The target is a cysteine methyltransferase from an Acidobacteriota bacterium.

Target sequence: MDSAIIRNEIYRIVRKIPRGSVLSYGDIGRIVGTGPRQVAAAMRACPAGLPWHRVVGAGGTIRTPGEYAWIQRERLIAEGIRFRGRGFSYDLYRWKTGKYPH

Starting nanobody, numbered sequentially along the chain: QVQLVESGGGLVQAGGSLRLSCVVSGSDFSSNAFGWYRQAPGKQRELVAAITVYGSTKYVDSVKGRFTISKDNAKKTVYLQMNSLKPEDTADYFCNLLDPGRGGNKVWGQGTQVTVSS

The predicted pose of the binder on its target:
């Protein structure tokens, strides 16, 4: 029950992340009231069409495994995120959700 | 629902070439990244080539310089041009999407067999 409610809330927030912005697993967890591990689990099972590439590791890192890591990097670059090496400045691109839309 | 139909496989001598095709339906073709996978007998399916939405490509080391992945958005088709084929390239070849939500439904086509004789 609580698990499914939290998962659906995670997907609702992720769906709203604007092009060119990101949120970390930890920041999503703080918004929905869970930990980053549960957010990561939800993202491994996320539905098709969700902007999963906008969910990143702490400090602007890519945590997605395998071939999806370079797809994520490519999509973020195309959205205007400037990488330095393997990461980017999280604070620069973090979605400012001080007004959480719901 | 996504459907994937692979074709173009066959028997070819080492050093030869084949061009595989993968017709994709039931999804927004231009919004997806695609990959070609292969599965040799007794082995797990492995990604060998990938193409992003923006046309960037990536290859495993064993096929670099010999295989080229491409796509045609109008025909909703992904291609794999295989040159300088080796017996170790013998496998069933499959295409798929690389953006199904990580844990989303994995739908595979029937594949197309490539056999490279020495």
């Amino acid at each position: 029950m609580d698990s499914a409610i939290i998962r659906n809330e995670i997907y609702r927030i992720v769906r709203k992340i604007p092009r060119g912005s990101v949120l970390s697993y930890g920041d999503i967890g703080r918004i929905v009231g869970t930990g980053p591990r549960q957010v990561a689990a939800a993202m491994r099972a996320c539905p098709a069409g969700l902007p999963w590439h906008r969910v990143v590791g702490a400090g602007g890192t890519i945590r997605t495994p395998g071939e999806y890591a370079w797809i994520q990097r490519e999509r973020l670059i195309a959205e205007g995120i400037r990488f330095r090496g393997r990461g980017f400045s999280y604070d620069l691109y973090r979605w400012k959700t001080g007004k959480y839309p719901h | 629902q996504v459907q994937l139909v692979e074709s173009g496989g066959g028997l070819v001598q080492a050093g030869g070439s084949l061009r595989l095709s993968c017709v994709v339906s039931g999804s927004d073709f231009s919004s997806n990244a695609f990959g070609w996978y292969r599965q040799a007998p007794g082995k797990q399916r492995e990604l060998v080539a990938a193409i992003t939405v923006y046309g960037s490509t990536k290859y495993v080391d064993s096929v670099k310089g010999r295989f080229t992945i491409s796509k045609d958005n109008a025909k909703k088709t992904v291609y794999l041009q295989m040159n300088s084929l080796k017996p170790e390239d013998t496998a069933d070849y499959f295409c798929n999407l690389l953006d199904p939500g990580r844990g989303g439904n994995k739908v595979w086509g029937q594949g197309t067999q490539v056999t490279v004789s020495s």

All structures and effects on binding described here came from computational prediction, and none was measured in a laboratory.

Changing the binder's K to M at position 58, in CDR2, was predicted to destabilize the complex. This removed a positive charge, but neither the start nor the variant had a reliable placement on the target, so no contact explained the result.

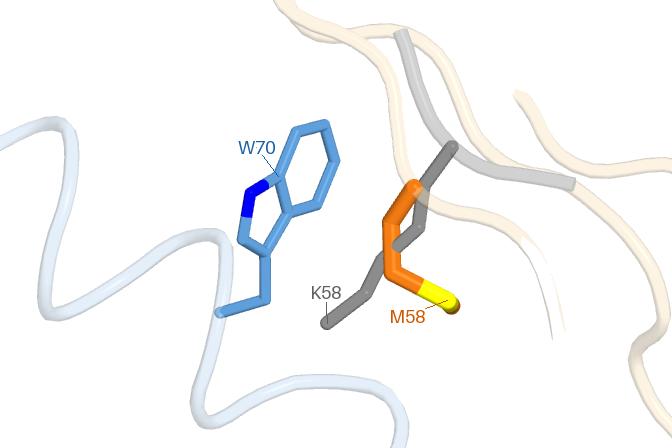
K to M at binder position 58 near target W70, with the old side chain gray, the new one orange and target residues blue. In every panel, a dashed line is a polar contact in that particular model; the text follows the consensus of the predictions, so the two can differ.

Next door, T to M at position 57 left predicted binding about the same. The binding mode remained uncertain, and the start stayed the running best.

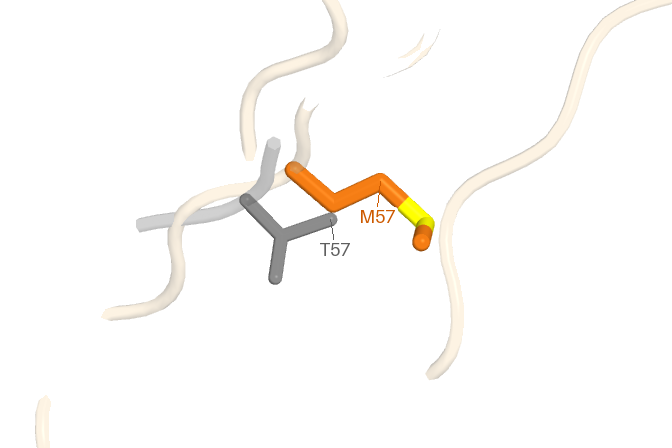
T to M at position 57, with no target residue close enough to draw.

A variant with T to V at position 52 (CDR2) and G to L at position 104 (CDR3) ranked worse. Both changes added hydrophobic character, but there was still no dependable pose to interpret.

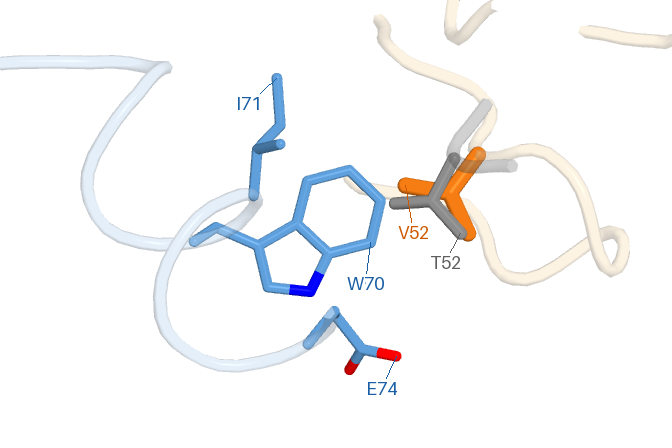
T to V at position 52, with target W70, I71 and E74.

In CDR3, D to S at position 99 with G to S at position 101 was expected to hurt. The nanobody again found no clear docking position, leaving the cause unknown.

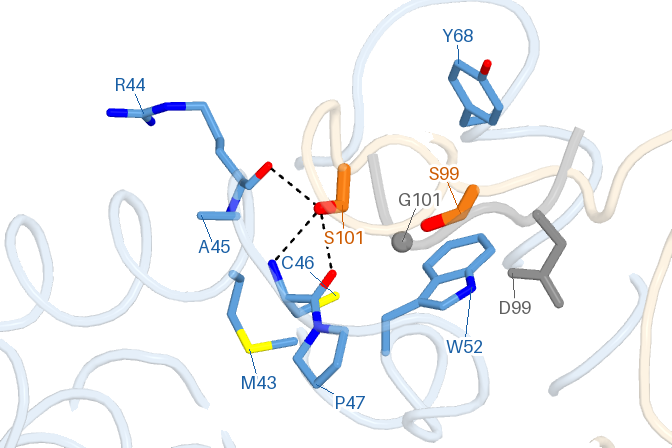
D to S at position 99 and G to S at position 101, with target M43 to P47, W52 and Y68.

P to W at position 100, also in CDR3, was predicted to stabilize the complex and became the running best. A defined pose appeared, with the new indole ring against target R44, W52, T64, P65 and Y68. Tryptophan offers a broad, flat face to aromatic rings and the aliphatic parts of other side chains, so it probably anchored the loop.

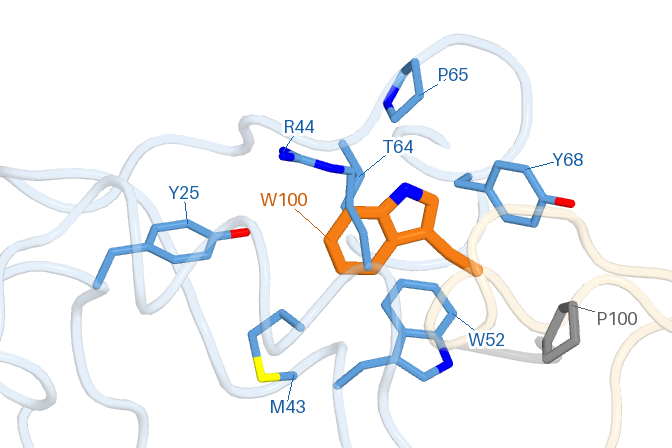
P to W at position 100, with the old binder laid onto the new pose, among target M43, R44, W52, T64, P65 and Y68.

Combining Y to E at position 54 (CDR2) with L to I at position 98 (CDR3) gave a better predicted binder, and both changes were carried forward. The tyrosine had rested on target A78. The glutamate kept that contact and packed against target R75, forming a salt bridge with it, though it also lay near the like charge of target E79. The isoleucine retained leucine's contacts with target E67 and I71 and added Y68. Binder V53 also reached target R75, while binder S56 lost a hydrogen bond to target E74. Charge pairing, better packing or both could have supplied the gain.

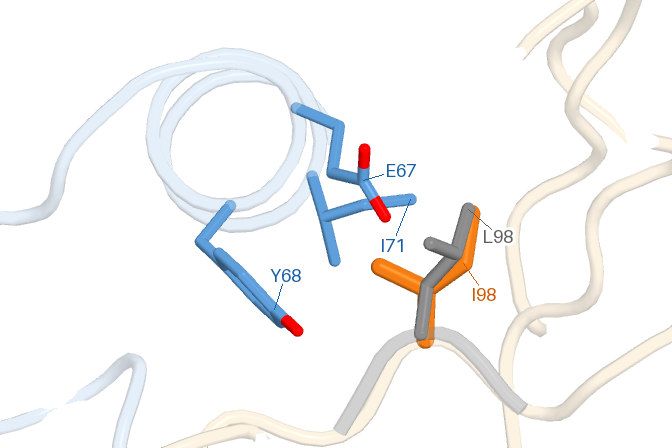
L to I at position 98, with target E67, Y68 and I71.

I to V at position 98, G to F at position 103 and G to A at position 104 together ranked worse. Valine kept the same partners. Where the glycines had made no lasting contact, phenylalanine lay against target A45 and C46 and alanine grazed C46. However, the binder lost V53's packing and E54's salt bridge with target R75, along with the backbone hydrogen bond from its R102 to target C46. The added bulk may have displaced the loops.

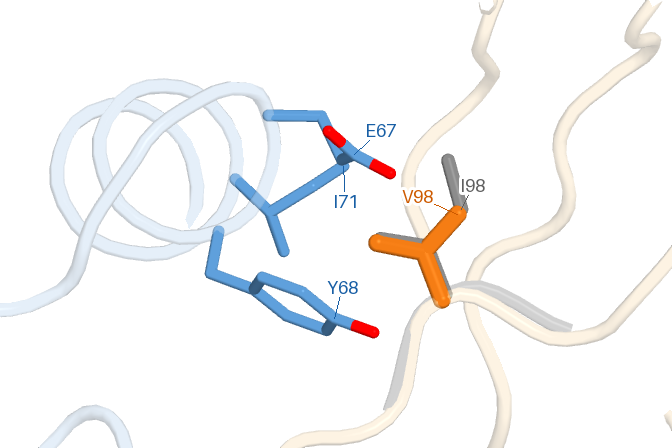
I to V at position 98, with target E67, Y68 and I71.

I to L at position 98, W to P at position 100 and G to L at position 104 made a far poorer predicted binder. The pose became unreliable. Removing the indole from its site around target W52 and Y68 was a plausible cause, though the other changes could have contributed.

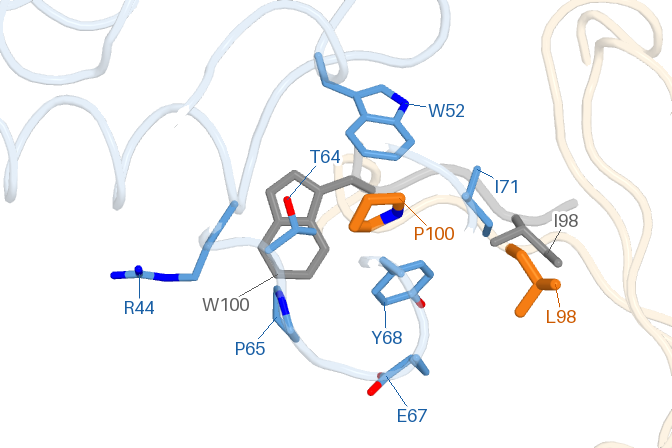
I to L at position 98 and W to P at position 100, with target R44, W52, T64, P65, E67, Y68 and I71.

On its own, W to P at position 100 was expected to hurt. Proline still met target W52 and Y68 but no longer reached R44, T64 or P65. Binder D99 exchanged its hydrogen bond to target W52 for a backbone hydrogen bond involving target Y68. The small ring apparently filled too little of the site. Since a pose survived here, losing tryptophan did not fully explain the previous variant.

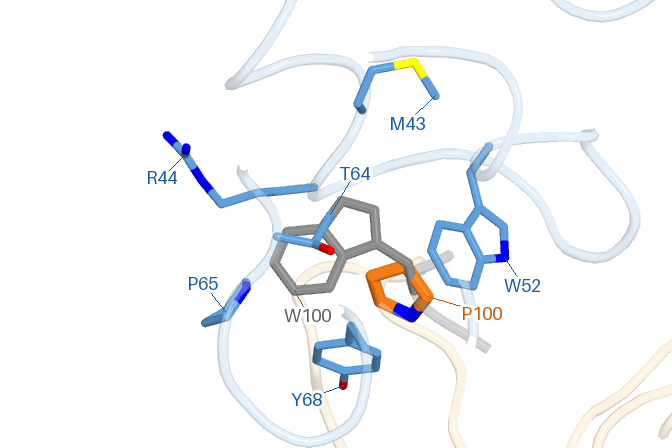
W to P at position 100, with target M43, R44, W52, T64, P65 and Y68.

I to P at position 98 with G to F at position 103 ranked far worse, and no clear pose remained. The isoleucine had covered target E67, Y68 and I71. Proline has less reach and no backbone NH, so it may have distorted the base of CDR3, although its effect was not isolated.

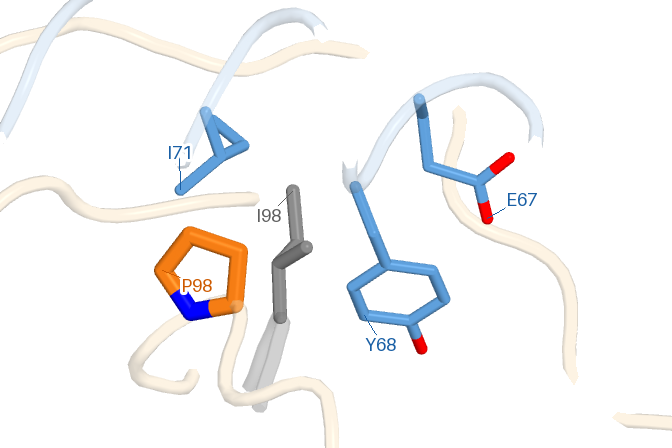
I to P at position 98, with target E67, Y68 and I71.

T to I at position 57, K to E at position 58 and G to S at position 101 were predicted to destabilize the complex greatly. The docking became uncertain. Binder T57 and G101 had only brushed target W70 and C46, respectively, whereas binder K58 had packed against W70. Lysine's long chain and positive charge generally suit an aromatic face, making its loss a likely contributor.

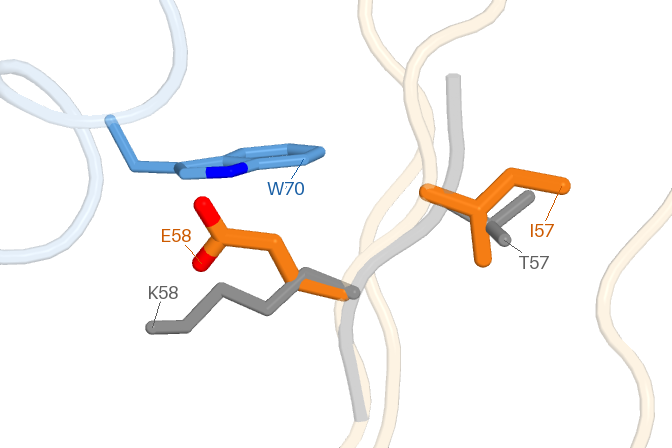
T to I at position 57 and K to E at position 58, laid onto the earlier design's pose beside target W70.

T to S at position 57 with K to D at position 58 was a far poorer predicted binder, again without a settled pose. Both variants with an acid at 58 had now fared badly, suggesting that negative charge was ill suited to a target helix carrying E67 and E74 around W70. Neither tested that change alone.

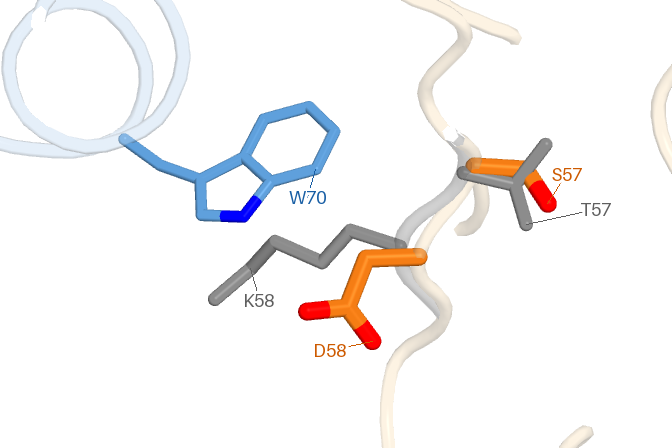
T to S at position 57 and K to D at position 58, laid onto the earlier design's pose beside target W70.

G to D at position 103 ranked about the same and was not kept. Unlike glycine, the aspartate packed against target Y68 and hydrogen-bonded to it, but binder R102 lost its backbone bond to target C46. Gain and loss may have cancelled.

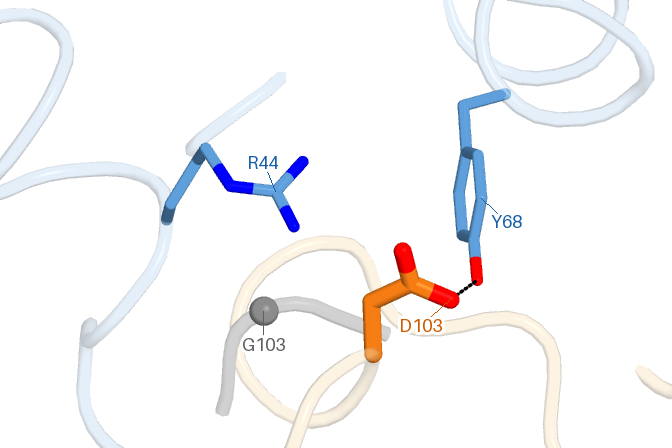
G to D at position 103, with target R44 and Y68.

S to N at position 56 with T to F at position 57 was expected to hurt. Serine had skimmed target W70 and E74, and asparagine formed a hydrogen bond to E74. Phenylalanine, like threonine, hardly met W70. Binder V53 lost its packing on target R75, and binder E54 was no longer close to target E79. CDR2 may have shifted at a cost the new bond did not repay.

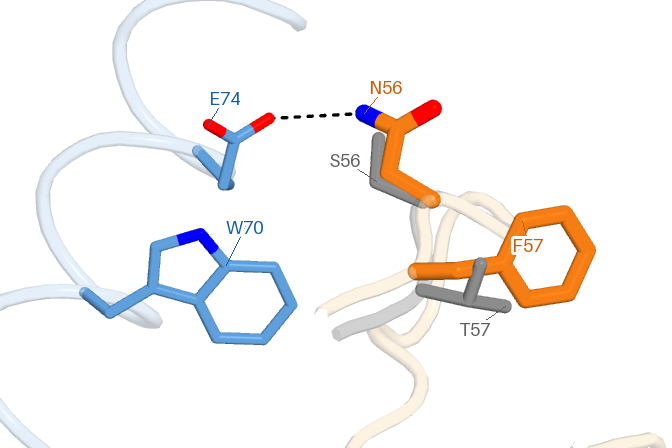
S to N at position 56 and T to F at position 57, with target W70 and E74.

The single change A to T at position 50, in CDR2, ranked far worse. Alanine had sat against target W70, and with threonine the nanobody had no reliable placement. There was probably too little room beside the ring for a larger, branched, polar side chain.

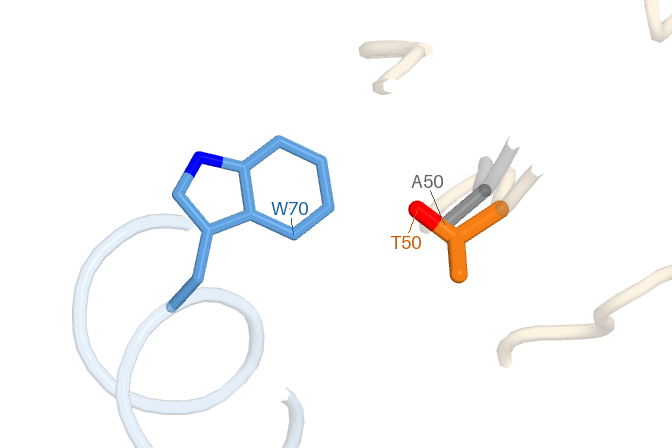
A to T at position 50, with target W70.

I to V at position 98 with R to M at position 102 gave a poorer predicted binder. Valine again kept isoleucine's partners, while methionine lay against target A48 without the backbone bond that arginine had made to target C46. Side chains can influence backbone bonds indirectly, so the loop may have moved.

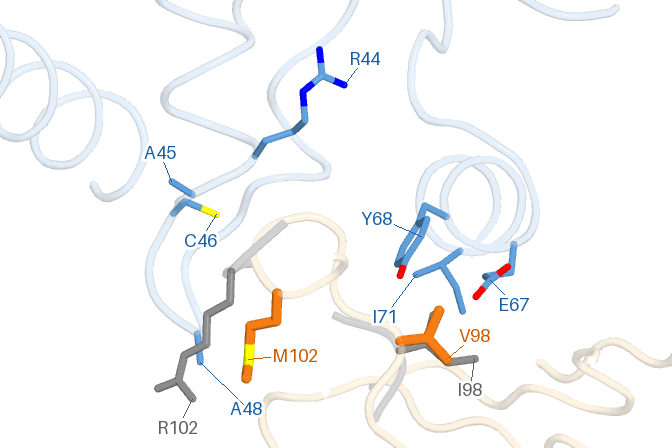
I to V at position 98 and R to M at position 102, with target R44 to C46, A48, E67, Y68 and I71.

R to L at position 102 with G to T at position 103 was predicted to destabilize the complex. Leucine also met target A48 in place of the C46 bond. Threonine gained contact with target Y68, and binder W100 with target M43. The extra packing apparently did not compensate for replacing arginine or glycine.

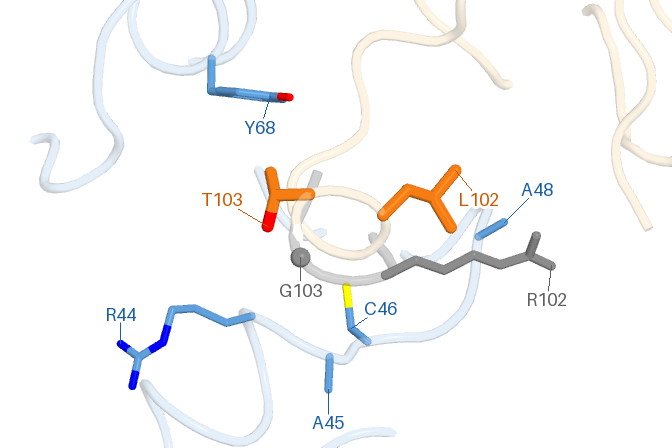
R to L at position 102 and G to T at position 103, with target R44 to C46, A48 and Y68.

E to D at position 54, T to I at position 57 and G to P at position 101 ranked worse. The shorter acid only grazed target R75 and A78 and lost the salt bridge, suggesting that reach mattered as well as charge. Isoleucine made no lasting contact, while proline pressed against target C46 more than glycine had. Binder W100 gained target M43, and binder D99 a backbone hydrogen bond involving target Y68, but the binder's V53 contact with target R75 and R102 bond to target C46 disappeared.

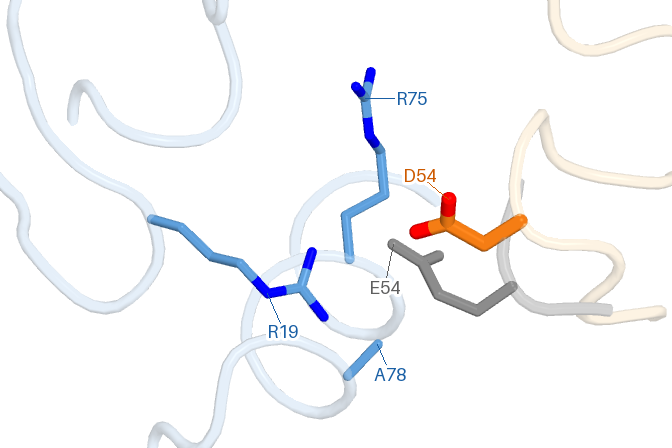
E to D at position 54, with target R19, R75 and A78.

T to M at position 57, D to R at position 99 and G to D at position 103 made a far better predicted binder, which became the running best. Methionine still only brushed target W70. Arginine gave up aspartate's hydrogen bond to target W52 and lightly touched Y68, while the new aspartate grazed target A48. Binder W100 added packing on target M43, and binder R102 on target P47. These modest contacts did not explain so large a gain. The changes at 57 and 103 had each been neutral alone in earlier backgrounds, so position 99 or the combination may have reshaped CDR3, but no variant separated these possibilities.

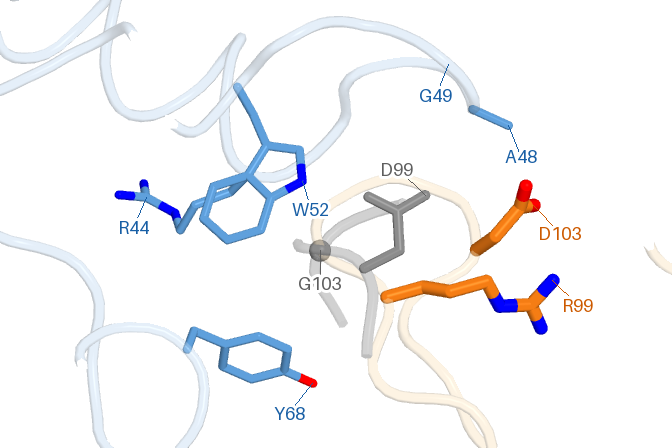
D to R at position 99 and G to D at position 103, with target R44, A48, G49, W52 and Y68.

That variant was the overall best, carrying E54, M57, I98, R99, W100 and D103. It ranked far better than the start, with a moderately confident predicted interface.

Final sequence: QVQLVESGGGLVQAGGSLRLSCVVSGSDFSSNAFGWYRQAPGKQRELVAAITVEGSMKYVDSVKGRFTISKDNAKKTVYLQMNSLKPEDTADYFCNLIRWGRDGNKVWGQGTQVTVSS

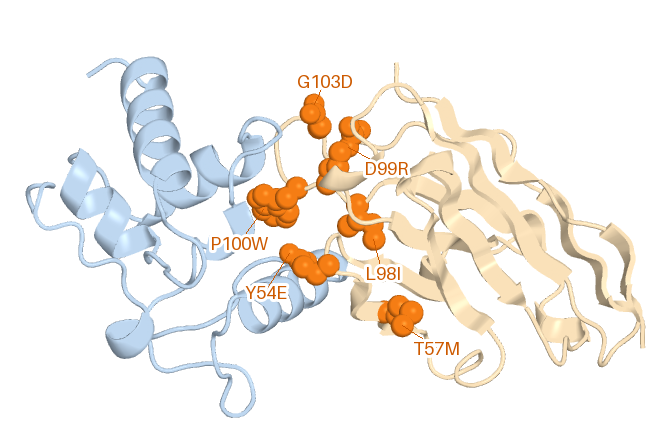
The whole final complex, with the target pale blue, the binder pale orange and side chains that differ from the start as orange spheres.

For this target, the predictions favored a large aromatic anchor, binder W100, packed among target M43, R44, W52, T64, P65 and Y68 and hydrogen-bonded to the M43 backbone. They also favored close coverage of the neighboring target helix: a small A50 and a long, basic K58 against its W70, and a branched, hydrophobic I98 across its E67, Y68 and I71. Binder A33, T52 and S56 completed that surface.

The favored polar contacts were binder E54 reaching target R75 and the backbone of binder R102 pairing with target C46. Target E67 also took a salt bridge from binder K106 and a hydrogen bond from framework Y37, neither of which was varied. M57, R99 and D103 were supported only as a set.

The clearest changes to avoid, by these predictions, were threonine at binder position 50 and proline at 100. Evidence from combined changes also argued against acids at 58, a shorter acid at 54, valine or proline at 98, hydrophobic residues at 102 and added bulk at 104. New contacts were generally not predicted to help when they came at the expense of those with target R75 or C46.